The binder covers a compact surface on the HMA domain of mercuric reductase from Lysinibacillus sphaericus: a cysteine-bearing loop, the start of the helix that follows it, and two neighbouring loops. Small side chains and exposed backbone lie at its centre, with aromatic and basic residues around the rim.

Target sequence: NKFKVNISGMTCTGCEKHVESALEKIGAKNIESSYRRGEAVFELPDDIEVESAIKAIDEANYQAG

The binder is a 94-residue miniprotein that meets this surface with its first and third helices.

Starting sequence: DRLRRQILKWAREMLEFIYEKIVRANGESLSDEVKRERDRFVERHAERLAEKMLRDVRREGDFFGVMGKYSQRFRRAGPKSLADLERAANRLAQ

All structures and binding outcomes here are computed, not measured. Each variant is compared with the parent sequence, the best design up to that point.

## Variant 1: E13D/Q72L/G78K

The E13D/Q72L/G78K change seems to hurt predicted binding badly, leaving no reliable model of the complex. In the parent, binder E13 lies against target C12 and T13 and hydrogen-bonds to both the backbone and side chain of T13. Binder Q72 and G78 make no steady contact, so suspicion falls on E13D, though this variant cannot isolate it.

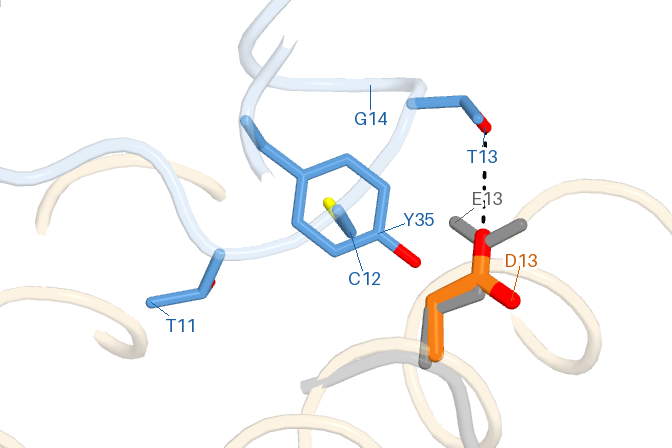
E13D beside target T11, C12, T13, G14 and Y35, with the old side chain gray, the new one orange and target residues blue. In every panel, a dashed line is a polar contact in that particular model; the text follows the consensus of the predictions, so the two can differ.

## Variant 2: M14L/F17I/R75S

If you make M14L/F17I/R75S, predicted binding drops sharply, and the binder's placement becomes uncertain. The mutations alter three packing contacts together: binder M14 with target T11, binder F17 with target T11, Y35 and R36, and binder R75 with target G9. Their separate costs are unknown.

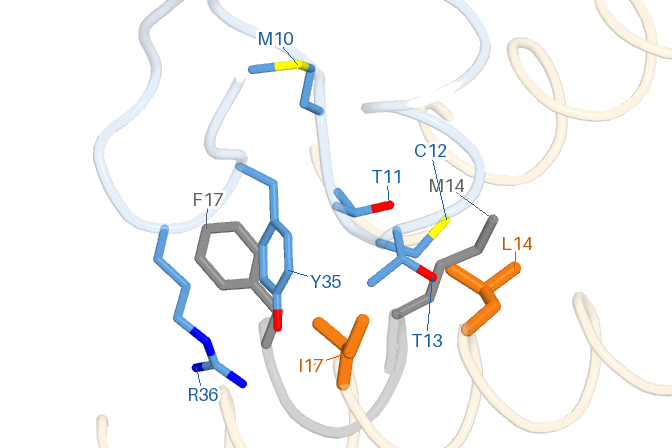
F17I and M14L with target M10, T11, C12, T13, Y35 and R36.

## Variant 3: K9S

If the binder takes on K9S, its engagement is expected to be preserved. Serine gives up the lysine's hydrogen bond to target T13, while binder R75 gains one to target Q63. The lysine's bond appears dispensable, but the parent sequence stands.

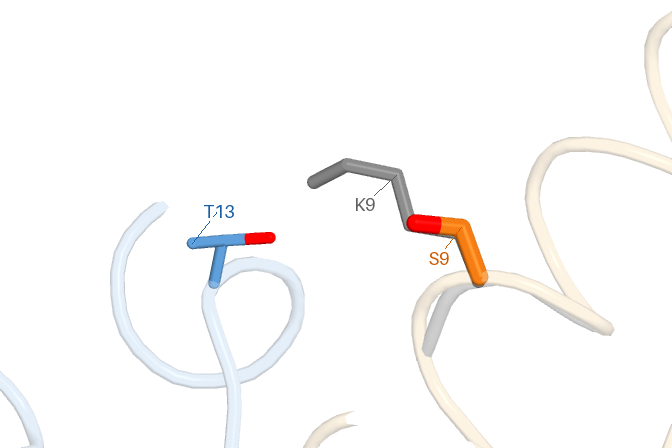
K9S beside target T13.

## Variant 4: F64Y

With F64Y, the modelled complex is probably more loosely bound. On helix 3, binder F64 rests against target K17, H18 and S21, and its backbone hydrogen-bonds to H18. Tyrosine keeps only the K17 and H18 packing, perhaps because its hydroxyl shifts the ring.

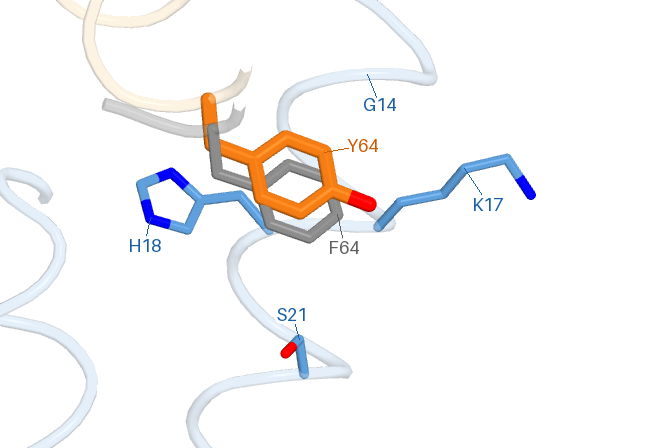
F64Y with target G14, K17, H18 and S21.

## Variant 5: E13D

E13D alone is predicted to hurt severely, and no convincing complex forms. Aspartate keeps the charge but is one methylene shorter, which suggests that reach matters for the hydrogen bonds to target T13. This mutation would suffice to explain variant 1.

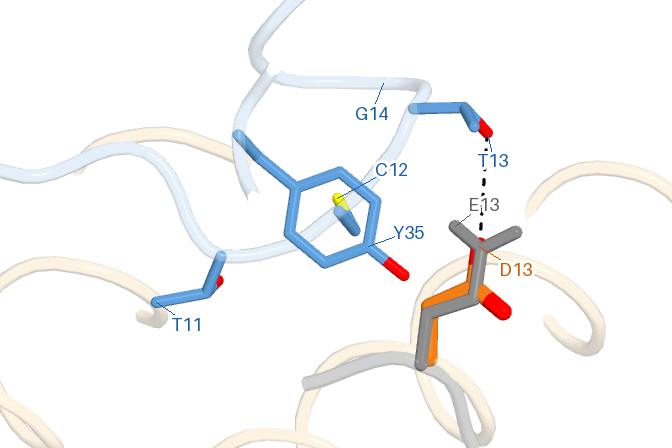
E13D with target T11, C12, T13, G14 and Y35.

## Variant 6: W10N

If you make W10N, predicted binding goes up. Asparagine on helix 1 retains the tryptophan's contact with target C12 and hydrogen bond to T13, losing the contact with G14. Binder R75 also gains a bond to target Q63. A compact polar group may fit the start of the target helix more easily, and W10N is carried forward.

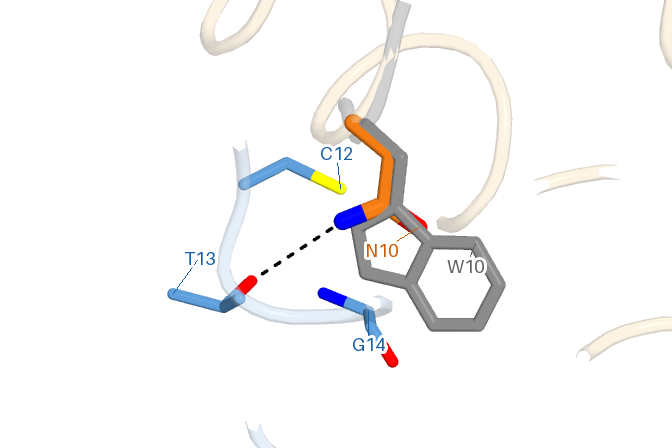
W10N beside target C12, T13 and G14.

## Variant 7: Q6E/R75N

If the binder takes on Q6E/R75N, its predicted engagement is slightly enhanced. Binder E6 turns a glancing contact with target K17 into a salt bridge, while binder N75 settles against target T11 in place of G9 and Q63. Binder N10 moves its hydrogen bond from target T13 to the G14 backbone. Either mutation could be responsible, and both join the parent sequence.

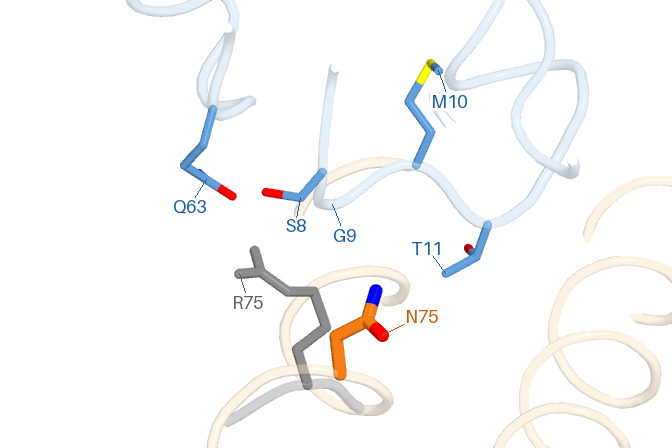
R75N with target S8, G9, M10, T11 and Q63.

## Variant 8: E13T/E16W/F64L

With E13T/E16W/F64L, the predicted complex is far looser and has no dependable geometry. Two binder acids disappear: E13, which bonds to target T13, and E16, which pairs with target R36. Their loss is a plausible cause, although the side chain facing target K17 and H18 changes too.

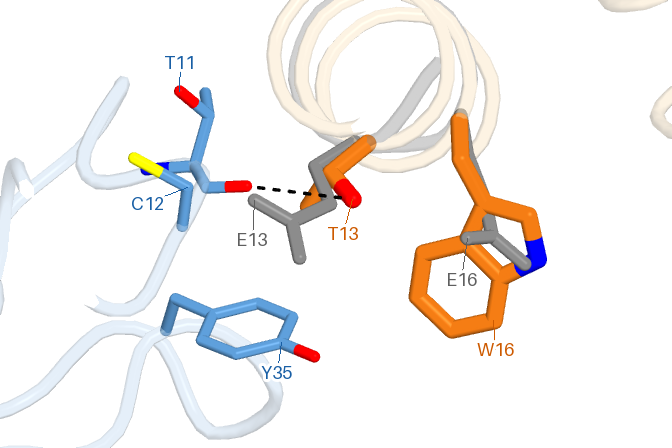
E13T and E16W with target T11, C12 and Y35, the old binder superimposed on the new pose.

## Variant 9: E13D/D56E

The E13D/D56E change seems to hurt predicted binding. In this background, binder D13 keeps both hydrogen bonds to target T13 but no longer packs against that residue. Binder position 56, on helix 2, has no lasting target contact, so the shortened acid is the likelier cause.

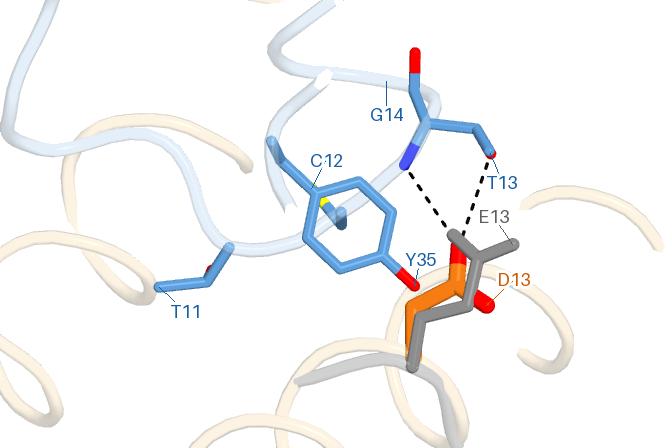
E13D near target T11, C12, T13, G14 and Y35.

## Variant 10: E13D/I18N

If you make E13D/I18N, computed binding goes down. Binder position 18 only grazes target T11 with either side chain, while binder D13 again loses its packing against target T13. A new backbone hydrogen bond between binder M14 and target T11 apparently fails to compensate.

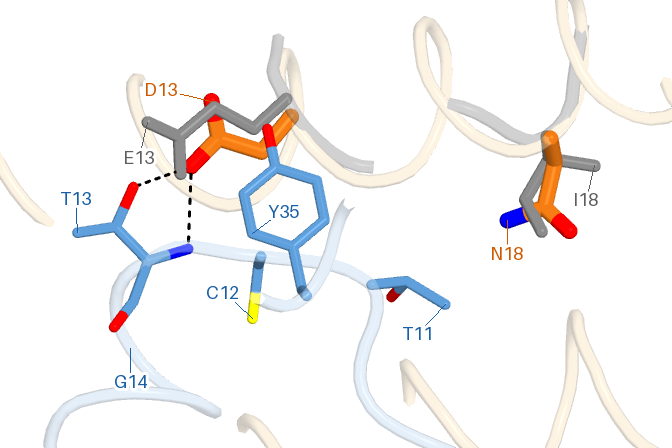
E13D and I18N with target T11, C12, T13, G14 and Y35.

## Variant 11: F64L

If the binder takes on F64L, its engagement is predicted to be preserved. Leucine still covers target K17 and H18, so an aromatic ring seems unnecessary, and the lost acids look more responsible for variant 8. Added contacts, including a backbone hydrogen bond to target H18, bring no clear benefit, and the parent is retained.

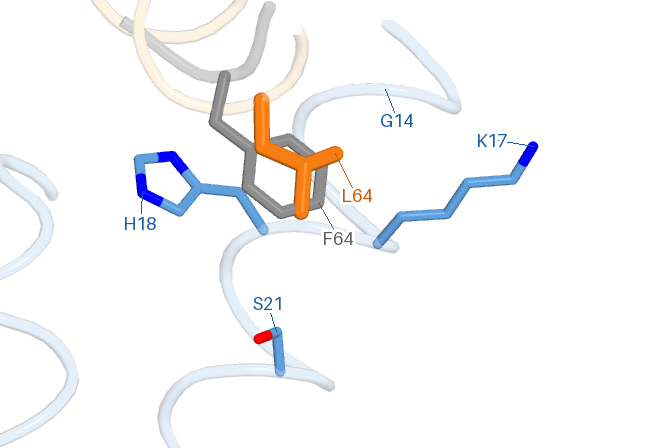
F64L with target G14, K17, H18 and S21.

## Variant 12: N10Q/M67K

With N10Q/M67K, the modelled complex seems much more loosely bound. Binder Q10 loses the asparagine's hydrogen bond to the target G14 backbone. Binder K67 now bonds there and presses against target C12 and G14, which methionine only brushes. Burying a charge or lengthening the amide could each be costly.

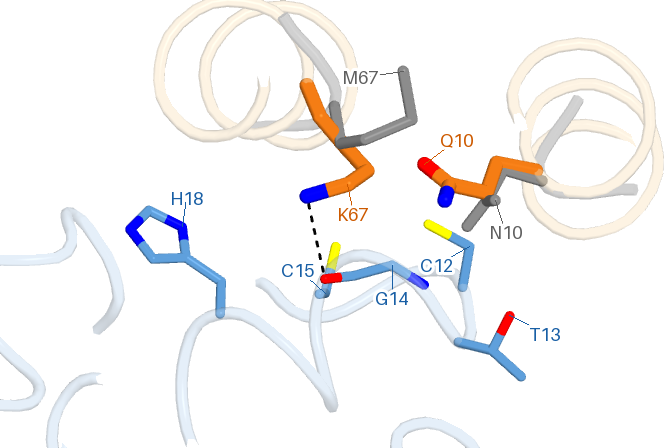
N10Q and M67K with target C12, T13, G14, C15 and H18.

## Variant 13: S71Q/Q72L

The S71Q/Q72L change is predicted to hurt greatly. Binder S71 hydrogen-bonds to target T11 and the G9 backbone; glutamine abandons both bonds and extends to target C15, N61 and Y62. Binder E16 and F17 also lose hold of target R36. Since binder position 72 remains peripheral, the longer glutamine may be displacing the interface.

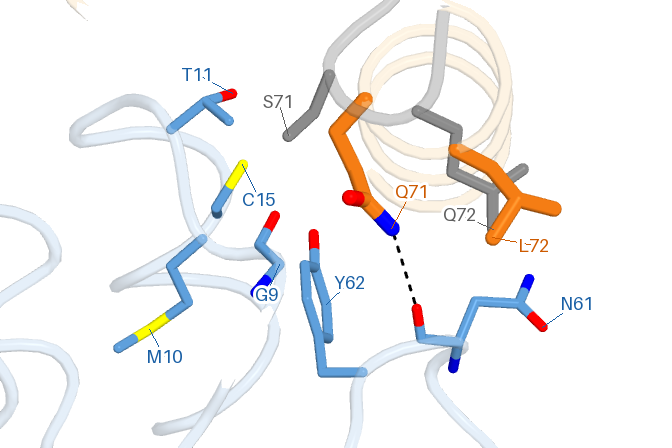
S71Q and Q72L with target G9, M10, T11, C15, N61 and Y62.

## Variant 14: F64T

If you make F64T, predicted binding rises. Threonine keeps the contacts with target K17 and H18, while binder I18 meets target T11, binder M67 meets target G14, and binder N75 bonds to the target G9 backbone. A smaller residue may let the helices settle closer, but leucine gains these same contacts, so they do not fully explain the improvement. F64T is carried forward.

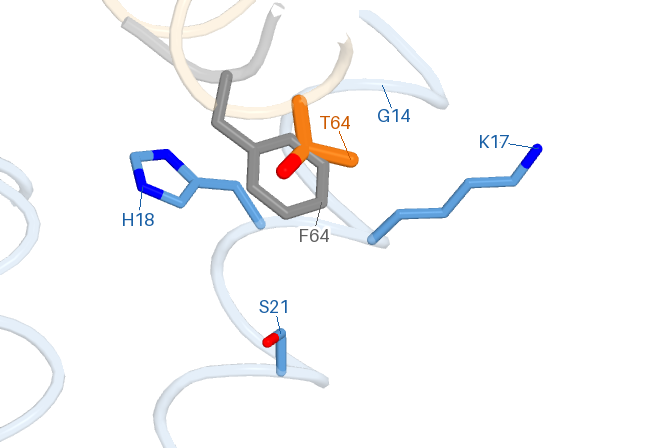
F64T with target G14, K17, H18 and S21.

## Variant 15: K9E/G68Q

If the binder takes on K9E/G68Q, its expected engagement is about the same. Binder position 9 loses its bond to target T13, while binder Q68 lies against target H18, N61 and Y62. The effects may cancel or both be small, and neither mutation is kept.

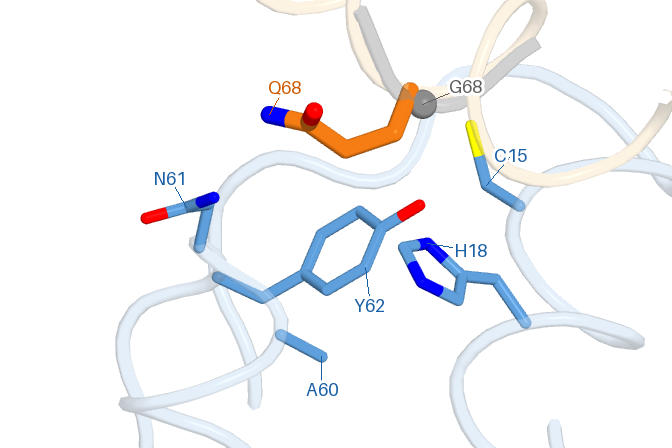
G68Q with target C15, H18, A60, N61 and Y62.

## Variant 16: E13T/T64K/M67Y

With E13T/T64K/M67Y, the complex is predicted to be far weaker, with no well-defined arrangement. The variant removes the glutamate that grips target T13, puts a positive charge at the position facing target K17, and adds bulk opposite target G14. Any of these could contribute.

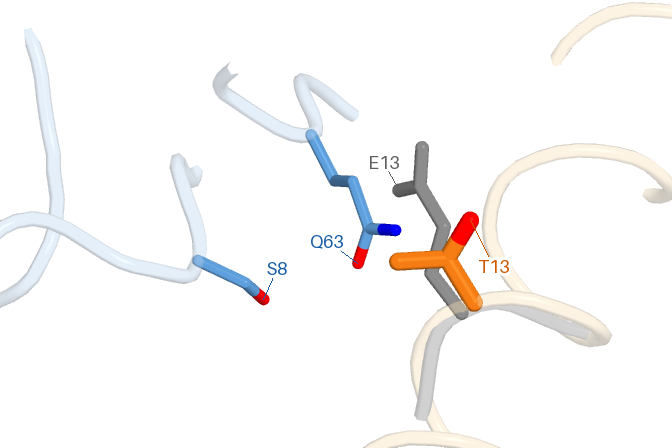
E13T with target S8 and Q63, the old binder superimposed on the new pose.

## Variant 17: N10F/E16W/S71L

The N10F/E16W/S71L change seems to hurt predicted binding heavily, and the binder cannot be placed reliably. Larger hydrophobic groups replace three polar side chains that bond to target G14, R36, G9 and T11. Lost bonds and crowding are both plausible causes.

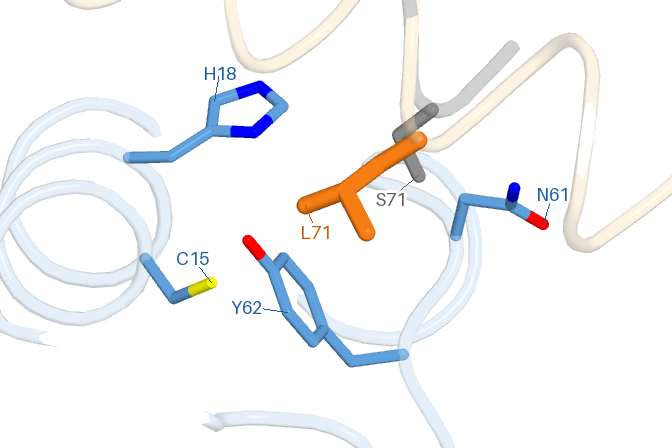
S71L with target C15, H18, N61 and Y62, the old binder superimposed on the new pose.

## Variant 18: K35R/T64P/Q72N

If you make K35R/T64P/Q72N, predicted binding edges up. Binder P64 maintains the packing with target K17 and H18, and binder F63 now reaches target G14. Binder R35 makes no steady contact, and N72 only skims target N61. Proline may steady the start of helix 3, though its effect is not isolated. All three mutations are kept.

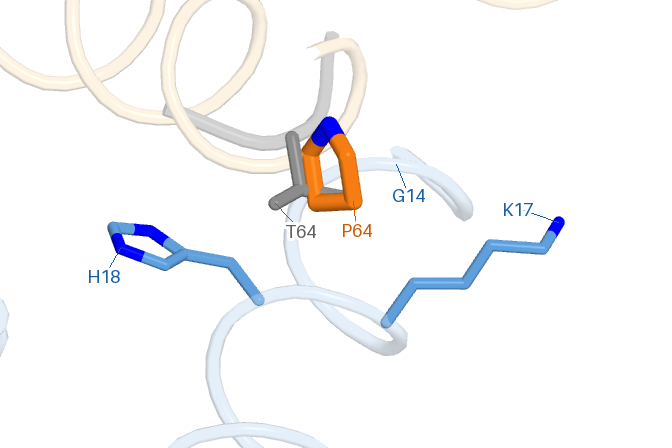
T64P beside target G14, K17 and H18.

## Variant 19: N10Y

If the binder takes on N10Y, its engagement is expected to be strongly impaired. Tyrosine spreads over target C12, T13 and G14 and bonds to K17, but forfeits the G14 backbone bond. Binder K9, E13 and E16 lose contacts with target T13, Y35 and R36, respectively, suggesting that the ring pushes helix 1 out of position.

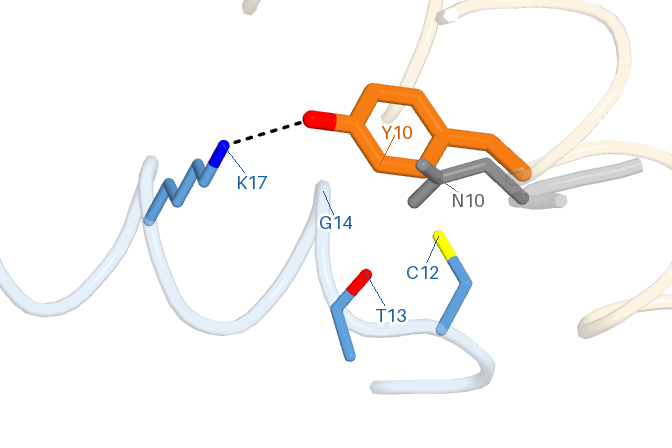
N10Y with target C12, T13, G14 and K17.

## What the predictions favor

The best design is variant 18, which differs from the start by Q6E/W10N/K35R/F64P/Q72N/R75N. It is predicted to bind far better than the start, through a confidently modelled interface.

Final sequence: DRLRREILKNAREMLEFIYEKIVRANGESLSDEVRRERDRFVERHAERLAEKMLRDVRREGDFPGVMGKYSNRFNRAGPKSLADLERAANRLAQ

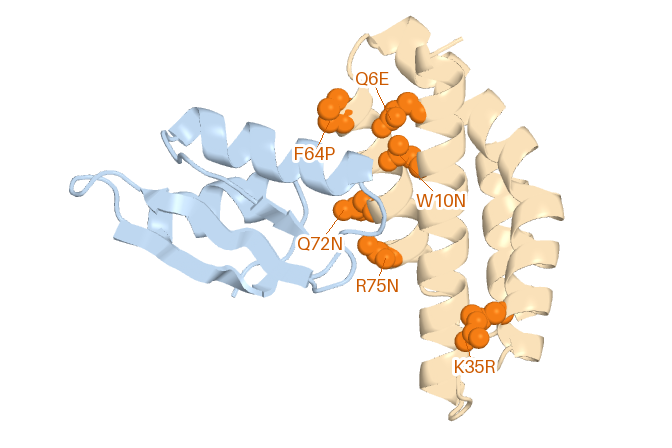
The final complex, with the target pale blue, the binder pale orange and side chains that differ from the start as orange spheres.

On binder helix 1, the predictions favor polar side chains of the proper length at the start of the target helix: glutamate at 13 for target T13, and asparagine at 10 for target C12 and G14. The best design also pairs acids with the basic rim, binder E6 with target K17 and binder E16 and E20 with target R36. Binder M14, F17 and I18 supply hydrophobic packing around target T11, C12 and Y35. These salt bridges and packing contacts are not tested singly.

On binder helix 3, the predictions favor a compact threonine or proline at 64, against target K17 and H18. Combined mutations also support keeping a small hydrogen-bonding serine at 71, an uncharged methionine at 67 and, tentatively, asparagine at 75, whereas binder positions 9 and 68 appear tolerant. The changes to avoid are shortening binder E13, placing an aromatic ring at 10 and, less certainly, adding bulk or charge at 67 or bulk at 71. On this surface, extra contacts appear to be worth little when they displace the central hydrogen bonds.